# Nanobody design against a Pseudoalteromonas PAAR motif family protein

Target, a PAAR motif family protein from Pseudoalteromonas: MPAISVDGAITDVHAGFAPGTISASGPKFTVGGVPVLRVGDSVSDHVYIPDPKVKHSGMVVAAGASSFTIGGKAVARLGDPTNCGAKIAIGVGSFTVGG

Starting nanobody, numbered sequentially along the chain: QVQLQESGGGLVQAGGSLRLSCAASGRTFSTFAMGWFRKAPGKEREFVAAIDLIDGTTYYADSVKGRFAFSRDNAKNTVYLQMNSLKPEDTAVYYCVAYALTRGPSGRPEPENYWGQGTQVTVSS

Predicted structure:
């Protein structure tokens, strides 16, 4: 079961793009005092390493745990995808979520 | 807070080889990629190669594919660029770059790039 991810998590490097940082929005469900991430949460602008004029903008968490929703949106975990082809690279190992 | 030291540049005849080194120091723990760019007189700085330090994936400009190869020594925080079959058009100052995530005052990760001072590569005919 993947670890839940929280506000400030980063993505991996994906297809040559630098990591993005993910910001929580919506309900105040927290783990360790930090809001959890959900599907639709914003990924910061991040550039293509070979050519920084190319960037991912407006990207979001694309999928999460189908078994755990908050405010109608699936909770995001370590390894869950963004719509730019990234995977979330950080989770809270003490809190795991199936599905 | 990453310092980069390039070495290995010099003068070489066309068809020859050089190995560039880039040693990283300081807060290198959050570095997720490293790369090389080059700047020739009268040209804009251009991408040469990069490596994803997490999964080892390498990226090369089309002009150097098959001739240049990355390697790394994680124990020394050093990457190498092996440059083979060098051509006069490879003449440039080569800059190492480290791509890192640093924490700002709020504690959130922010991307930051660190550049070396450059090392001259000159390929004579």
């Amino acid at each position: 079961m993947p670890a839940i991810s929280v506000d400030g998590a980063i993505t991996d490097v994906h297809a040559g793009f630098a990591p993005g940082t993910i910001s929580a929005s919506g309900p105040k469900f927290t783990v360790g005092g930090v809001p959890v991430l959900r599907v639709g949460d914003s990924v910061s602008d991040h550039v293509y390493i070979p050519d920084p004029k190319v960037k991912h903008s407006g990207m979001v968490v694309a999928a999460g745990a189908s078994s755990f929703t908050i405010g109608g949106k699936a909770v995001a975990r370590l390894g869950d995808p963004t719509n730019c082809g990234a995977k979330i690279a950080i989770g809270v190992g003490s809190f795991t979520v199936g599905g | 807070q990453v310092q980069l030291q390039e070495s290995g540049g010099g003068l070489v005849q066309a068809g020859g080889s050089l190995r560039l080194s880039c040693a990283a120091s300081g807060r290198t723990f959050s570095t997720f990629a490293m790369g090389w760019f080059r700047k020739a007189p009268g040209k804009e700085r251009e991408f040469v190669a990069a490596i994803d330090l997490i999964d080892g994936t390498t990226y090369y400009a089309d002009s150097v594919k098959g001739r240049f190869a990355f390697s790394r020594d994680n124990a020394k925080n050093t990457v190498y660029l092996q440059m083979n079959s060098l051509k006069p058009e490879d003449t440039a100052v080569y800059y190492c770059v480290a791509y890192a995530l640093t924490r700002g005052p709020s504690g959130r990760p922010e991307p930051e790039n660190y550049w070396g001072q450059g090392t001259q590569v000159t390929v004579s005919s």

Every structure and outcome here is a computed prediction, and none has been measured at the bench.

## CDR2 and CDR3 contacts

The first candidate applies D52E + Y99P + R108N to the starting template. Binder D52 in CDR2 rests against target V13. In CDR3, Y99 meets target I49, while R108 forms a salt bridge with target D7 and a hydrogen bond with S23. Predicted binding is weaker, and the model cannot place the nanobody reliably. Asparagine cannot supply the salt bridge and proline constrains the backbone, so either could contribute.

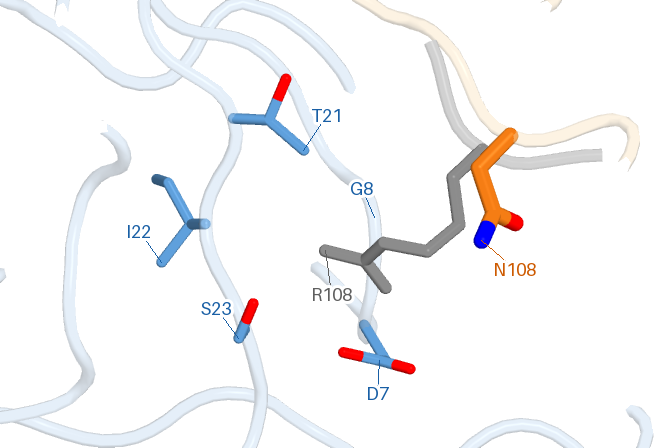
R108N near target D7 and S23, with the old side chain gray, the new one orange and target residues blue. Each close-up shows one of several predicted models, with close polar atoms joined by dashes; the discussion ignores those that don't recur across predictions.

D52S + Y99L + L101E revisits the binder's contacts with target V13 and I49, and alters CDR3's L101, which lies against target I10 and P19. The prediction is for weaker binding, again without a dependable pose. A carboxylate beside nonpolar side chains is plausibly costly, though the three effects cannot be separated.

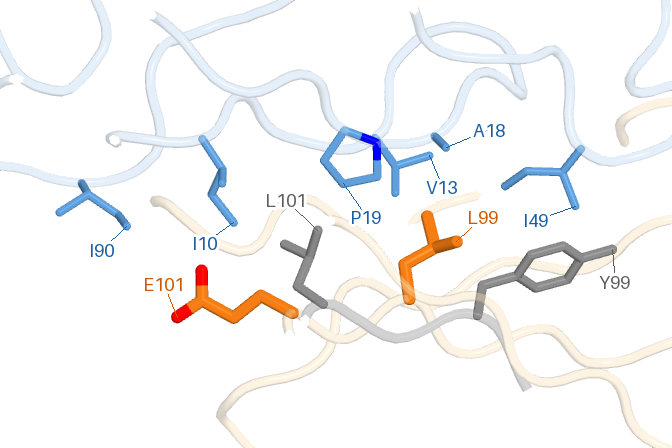
Y99L and L101E with target I10, P19 and I49.

## The surface around target I10 and P19

Next comes F32Y + P109F + E110K. Binder F32 in CDR1 covers target V13, A18 and P19. In CDR3, P109 touches target I10 and hydrogen bonds through its backbone to T21, while E110 has no lasting contact. Predicted binding is stronger, and this becomes the template. Y32 adds target I49, F109 spans I10 and I90 without the T21 bond, and K110 stays free. Broader nonpolar coverage may explain the gain.

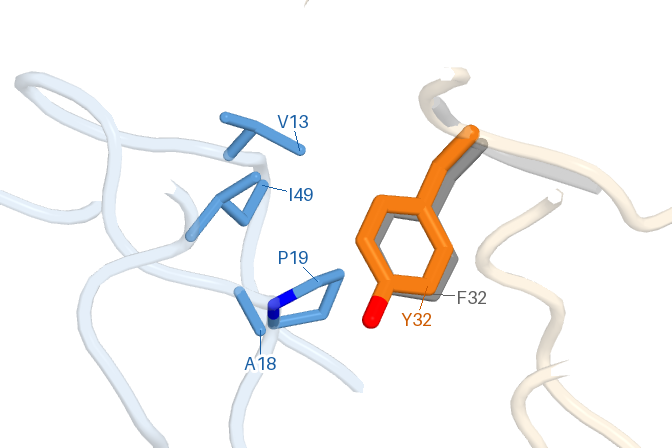
F32Y with target V13, A18, P19 and I49.

In A33F + L101Y + R108Q, the binder residues replaced are CDR1's A33, which grazes target I49, L101 on target I10 and P19, and R108, paired with target D7. Binding is predicted to weaken. F33 reaches target V13 and I49, but Y101 keeps only I10, Q108 merely brushes G8, and binder Y32 leaves A18. The lost salt bridge may outweigh the added packing.

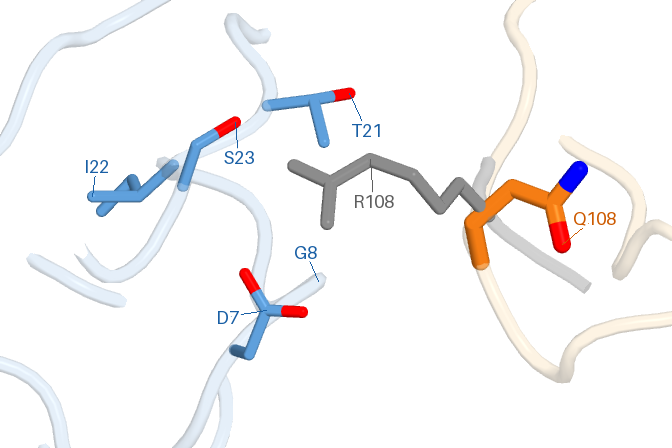
R108Q with target D7, G8 and S23.

L101Y + F109L changes both binder side chains on target I10, of which L101 also touches P19 and F109 also touches I90. The result is weaker predicted binding. Y101 again meets only I10, and L109 restores the backbone bond to target T21 but misses I90. Leucine may be too short at 109, or tyrosine too bulky at 101.

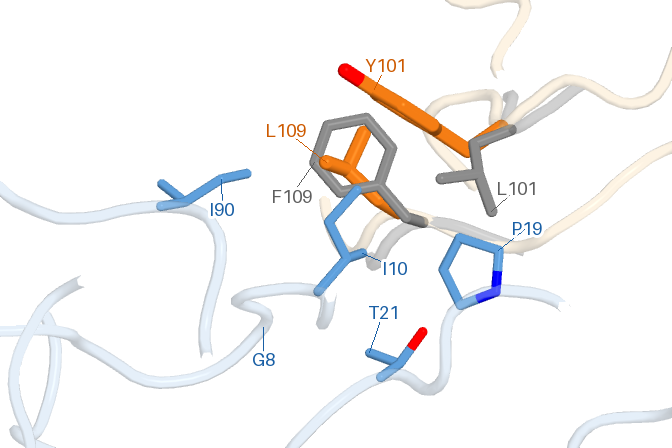
F109L and L101Y with target I10, P19, T21 and I90.

Y32I + L101W + F109Y alters the same pair along with binder Y32, which sits on target V13, A18, P19 and I49. Predicted binding is much weaker, and no reliable arrangement emerges. Enlarging both residues at target I10 could crowd that spot, while isoleucine lacks the broad face of the Y32 ring.

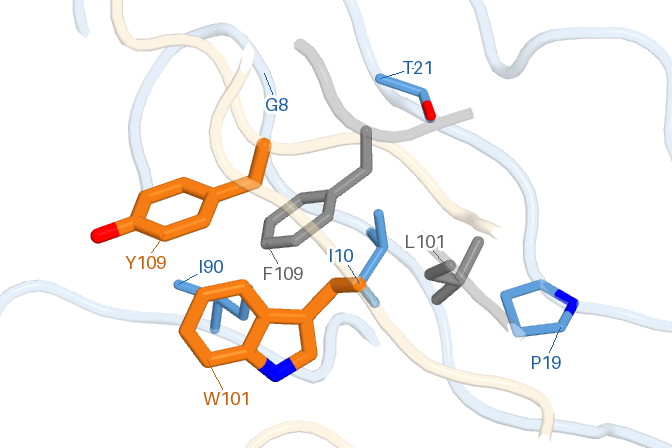
F109Y and L101W with target I10, P19 and I90.

## Around target V13, G16 and I49

D52N + Y99M replaces the binder's D52, on target V13, and Y99, on target I49. This candidate is predicted to bind more weakly. Both new side chains keep those partners, and binder R108 even gains target G8, so the contacts do not explain the decline.

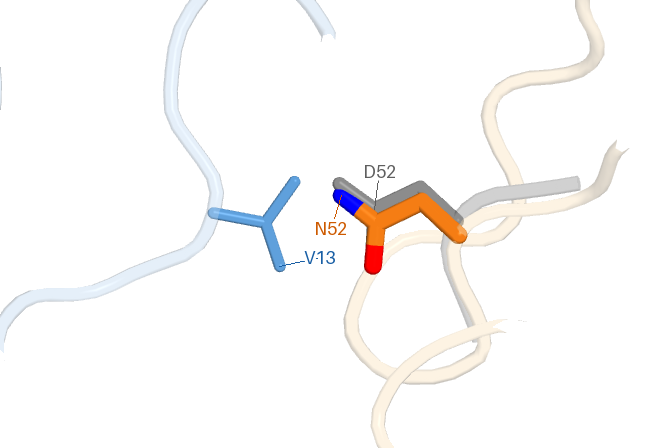
D52N beside target V13.

Y32W + Y59F + R108E involves all three binder loops. Y32 covers the patch around target P19, and R108 pairs with target D7. Y59 in CDR2 touches target G16 and P50 and hydrogen bonds to the G16 backbone. Predicted binding falls sharply, with no trustworthy pose. Glutamate would likely repel D7, and phenylalanine has no hydroxyl to offer G16.

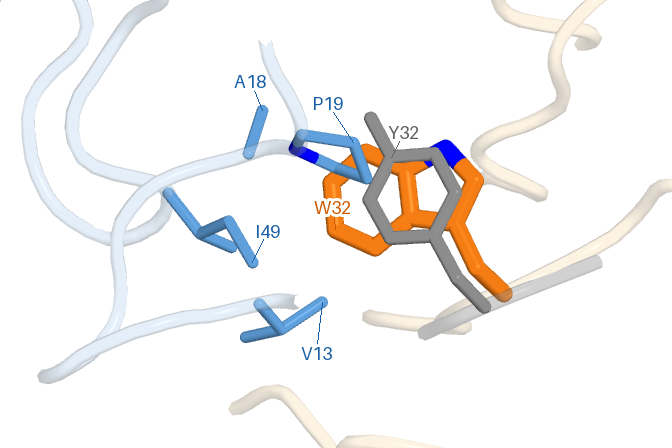
Y32W with target V13, A18, P19 and I49.

With Y32F + Y99K + L101R, binder position 32 returns to its original residue over target V13, A18, P19 and I49. Y99 on target I49 and L101 on target I10 and P19 both become positively charged. Much weaker binding is predicted, and the placement is uncertain. Since phenylalanine docked in the starting design, charges facing nonpolar surface are the likelier cause.

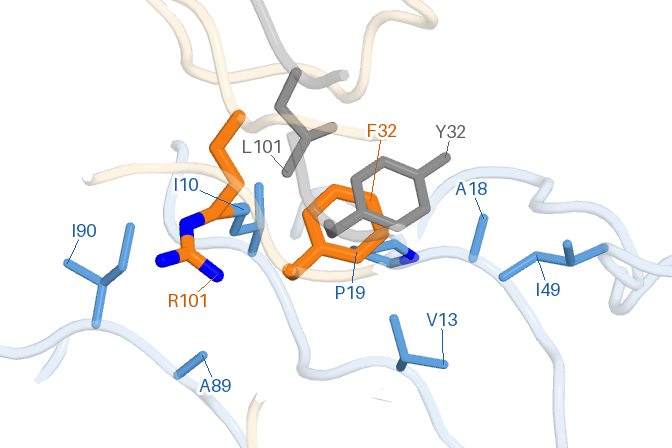
Y32F and L101R with target I10, V13, P19 and I49.

Y32E + Y59M + R108L exchanges the binder's ring over target P19, its hydrogen bond donor to target G16 and its charged partner for target D7. The model finds no convincing pose and predicts far weaker binding. Both polar links probably become unavailable, while an acid is introduced at a nonpolar patch.

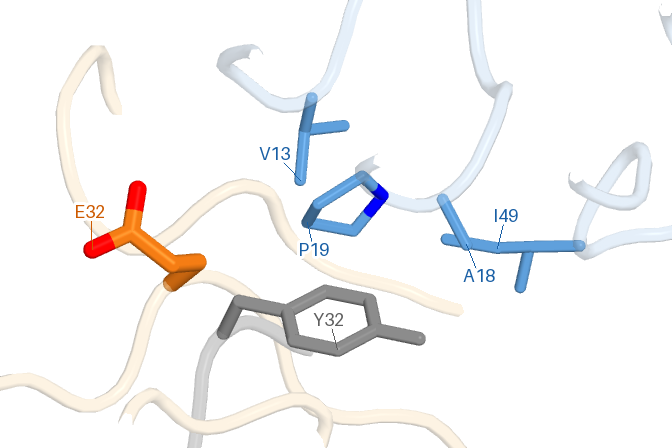
Y32E with target V13, A18, P19 and I49.

## CDR1 and CDR3 side chains

In S30I + L101V + T102V, binder L101 touches target I10 and P19, whereas S30 in CDR1 and T102 in CDR3 have no persistent partner. Predicted binding is much stronger, making this the new template. V101 keeps only I10, and I30 and V102 remain out of contact. Elsewhere, binder R108 settles against target G8, F109 forms a backbone-to-backbone hydrogen bond with G8, and P111 takes up P19, while D52 eases off V13. The valines may let CDR3 seat better, but no change is tested alone.

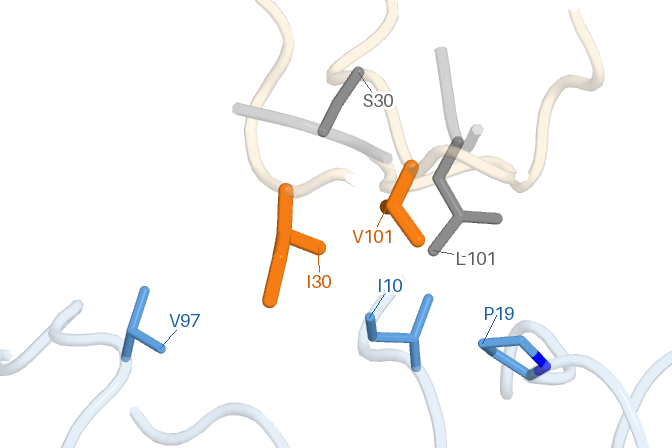
L101V and S30I with target I10, P19 and V97.

F29V + Y32K + A33M is confined to CDR1. Binder F29 skims target I90, A33 skims I49, and Y32 now covers V13, A18 and P19. Predicted binding drops steeply, and the model settles on no clear pose. Trading the ring at 32 for a charged chain is a plausible cause, though its neighbors change too.

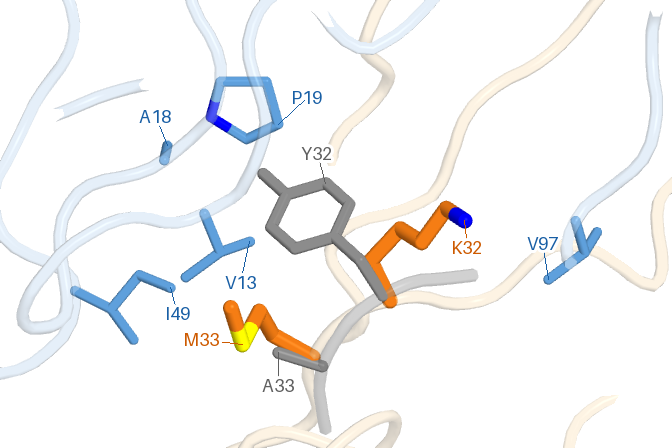
Y32K and A33M, overlaid on the template's pose, with target V13, A18, P19 and I49.

F29W + Y99N + F109W changes binder F29, lightly on target I90, Y99, on I49, and F109, which touches I90 and makes backbone bonds to G8 and T21. The candidate has much weaker predicted binding. W109 keeps those interactions and adds target I10, but W29 loses contact, N99 hardly reaches I49, and binder P111 leaves P19. Thinner packing at I49 and P19 may be responsible.

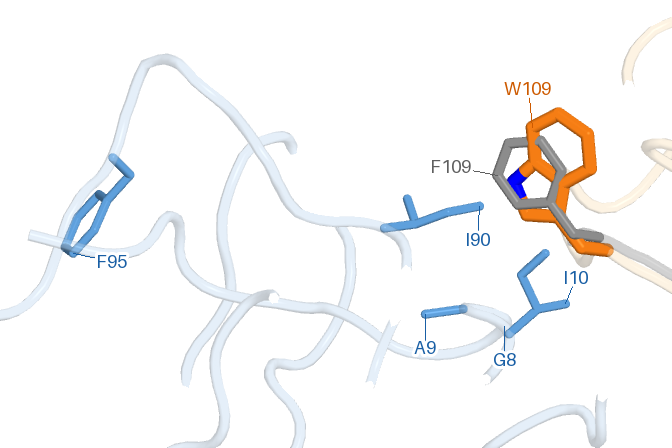
F109W with target G8, I10 and I90.

## CDR2 and its neighbors across the interface

D52F + G104L replaces binder D52, now only grazing target V13, and CDR3's G104, which makes no regular contact. Binding is predicted to strengthen, and both changes enter the template. F52 lies against target V13, G16 and I49, and binder Y59 gains target Y48, while L104 stays off the target. The ring probably fills a nonpolar space that suited aspartate poorly, although L104 could act indirectly.

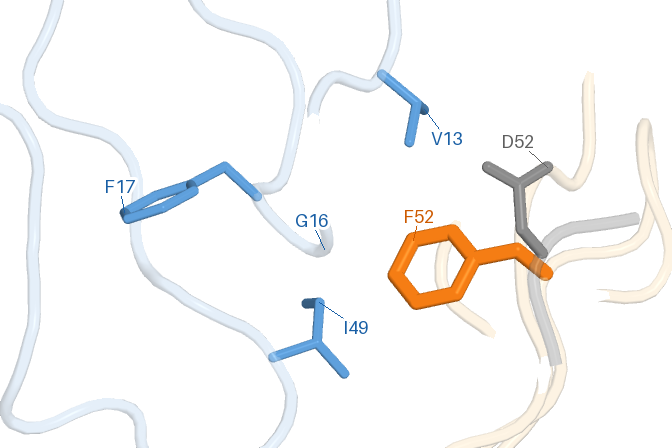
D52F with target V13, G16 and I49.

Y32L + F52R + F109I removes three binder rings: Y32 from target V13, A18 and P19, F52 from V13, G16 and I49, and F109 from I10 and I90. Far weaker binding is predicted, without a credible docked structure. The branched replacements likely cover less surface, and arginine brings charge to a nonpolar site.

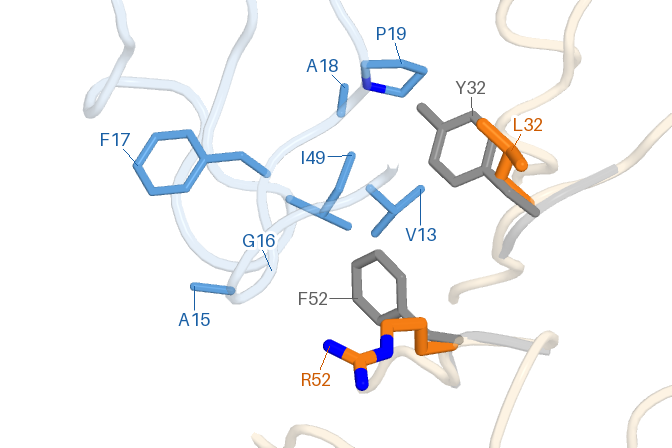
Y32L and F52R, overlaid on the template's pose, with target V13, G16, P19 and I49.

Y32S + F52L + F109H substitutes the same binder rings, around target P19, V13 and I10 respectively. Predicted binding is again much weaker. S32 retains only target P19, and L52 only V13. H109 keeps I90 and both backbone bonds and adds a hydrogen bond to G8, but loses I10. Binder Y59 leaves target Y48, while framework F37 picks up target P52. The new contacts apparently cannot repay the lost nonpolar coverage.

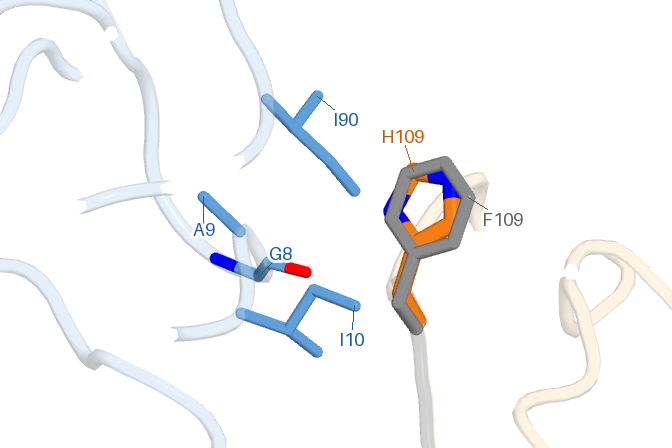
F109H with target G8, I10 and I90.

F52Y + P111I adds a hydroxyl to the binder ring on target V13, G16 and I49, and replaces the CDR3 proline on target P19. The model predicts weaker binding. Both keep their partners, and Y52 gains a hydrogen bond to the G16 backbone. However, binder F29 loses target I90, Y59 loses Y48, and R108 loses its bond to S23. Either change may shift the nanobody enough to loosen these outlying contacts.

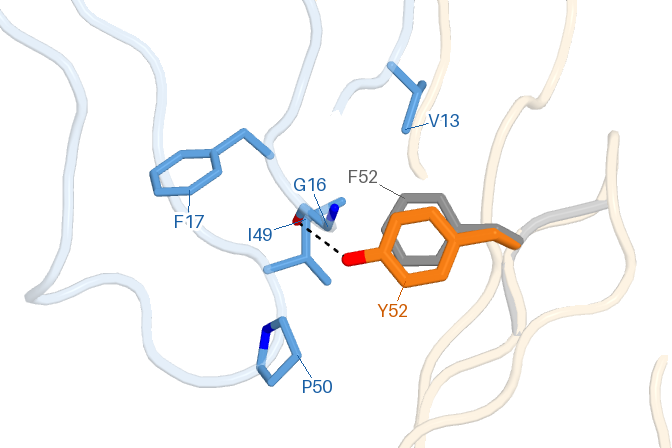
F52Y with target V13, G16 and I49.

F52Q + Y99F + K110L changes binder F52, on target V13, G16 and I49, Y99, also on I49, and K110, which brushes T21. Predicted binding weakens greatly. F99 holds I49 and L110 packs against T21, but Q52 only skims V13 and G16. Binder F29 and Y59 again lose target I90 and Y48. Glutamine's poor coverage is the most visible explanation.

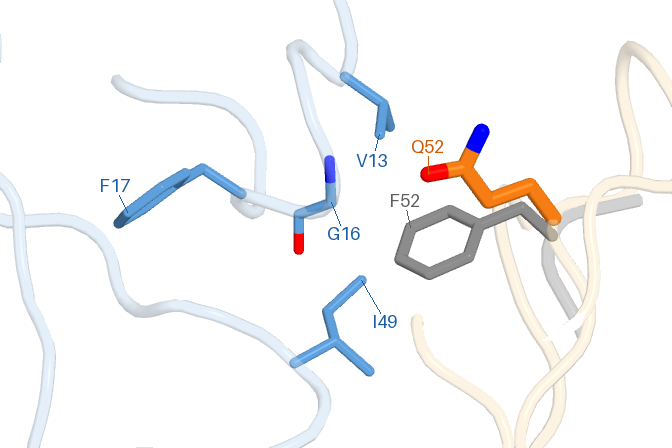
F52Q with target V13, G16 and I49.

## What this target wants from a binder

The best design carries S30I + F32Y + D52F + L101V + T102V + G104L + P109F + E110K. Its modelled interface is confident, and its predicted binding is much stronger than that of the starting nanobody.

Final sequence: QVQLQESGGGLVQAGGSLRLSCAASGRTFITYAMGWFRKAPGKEREFVAAIFLIDGTTYYADSVKGRFAFSRDNAKNTVYLQMNSLKPEDTAVYYCVAYAVVRLPSGRFKPENYWGQGTQVTVSS

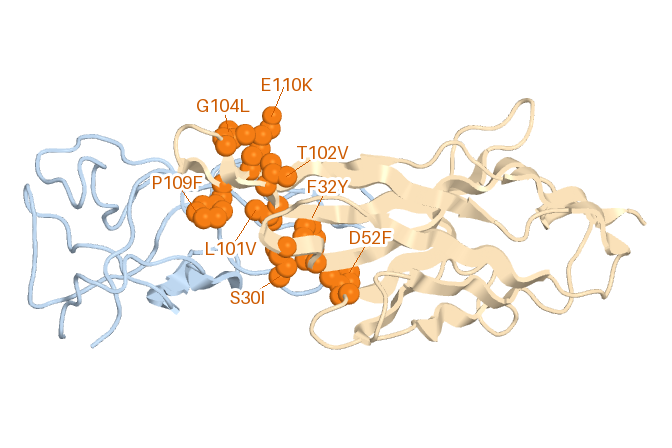
The final complex, with the target pale blue, the binder pale orange and side chains that differ from the start as orange spheres.

The predictions favor aromatic binder side chains over a mostly nonpolar target surface: Y32 on V13, A18 and P19, F52 on V13, G16 and I49, and F109 on I10 and I90. They also favor keeping binder Y59 against target G16, Y48 and P50, and Y99 against I49. Binder F29 on target I90 and framework F47 on target P50 extend this coverage.

In CDR3, the preferred arrangement has a compact V101 on target I10 and P111 on P19. Polar contacts come from binder R108, reaching target D7 and S23, and from the backbone of F109, bonding to target G8 and T21.

The predictions argue against charge at binder positions 32, 52, 99 and 101, large rings at 101, smaller replacements for the interface aromatics, and giving up R108. An extra hydrogen bond is no guarantee of gain when packing is lost elsewhere. Because every candidate combines changes, these preferences are inferences, and the roles of binder I30, V102, L104 and K110 remain unresolved.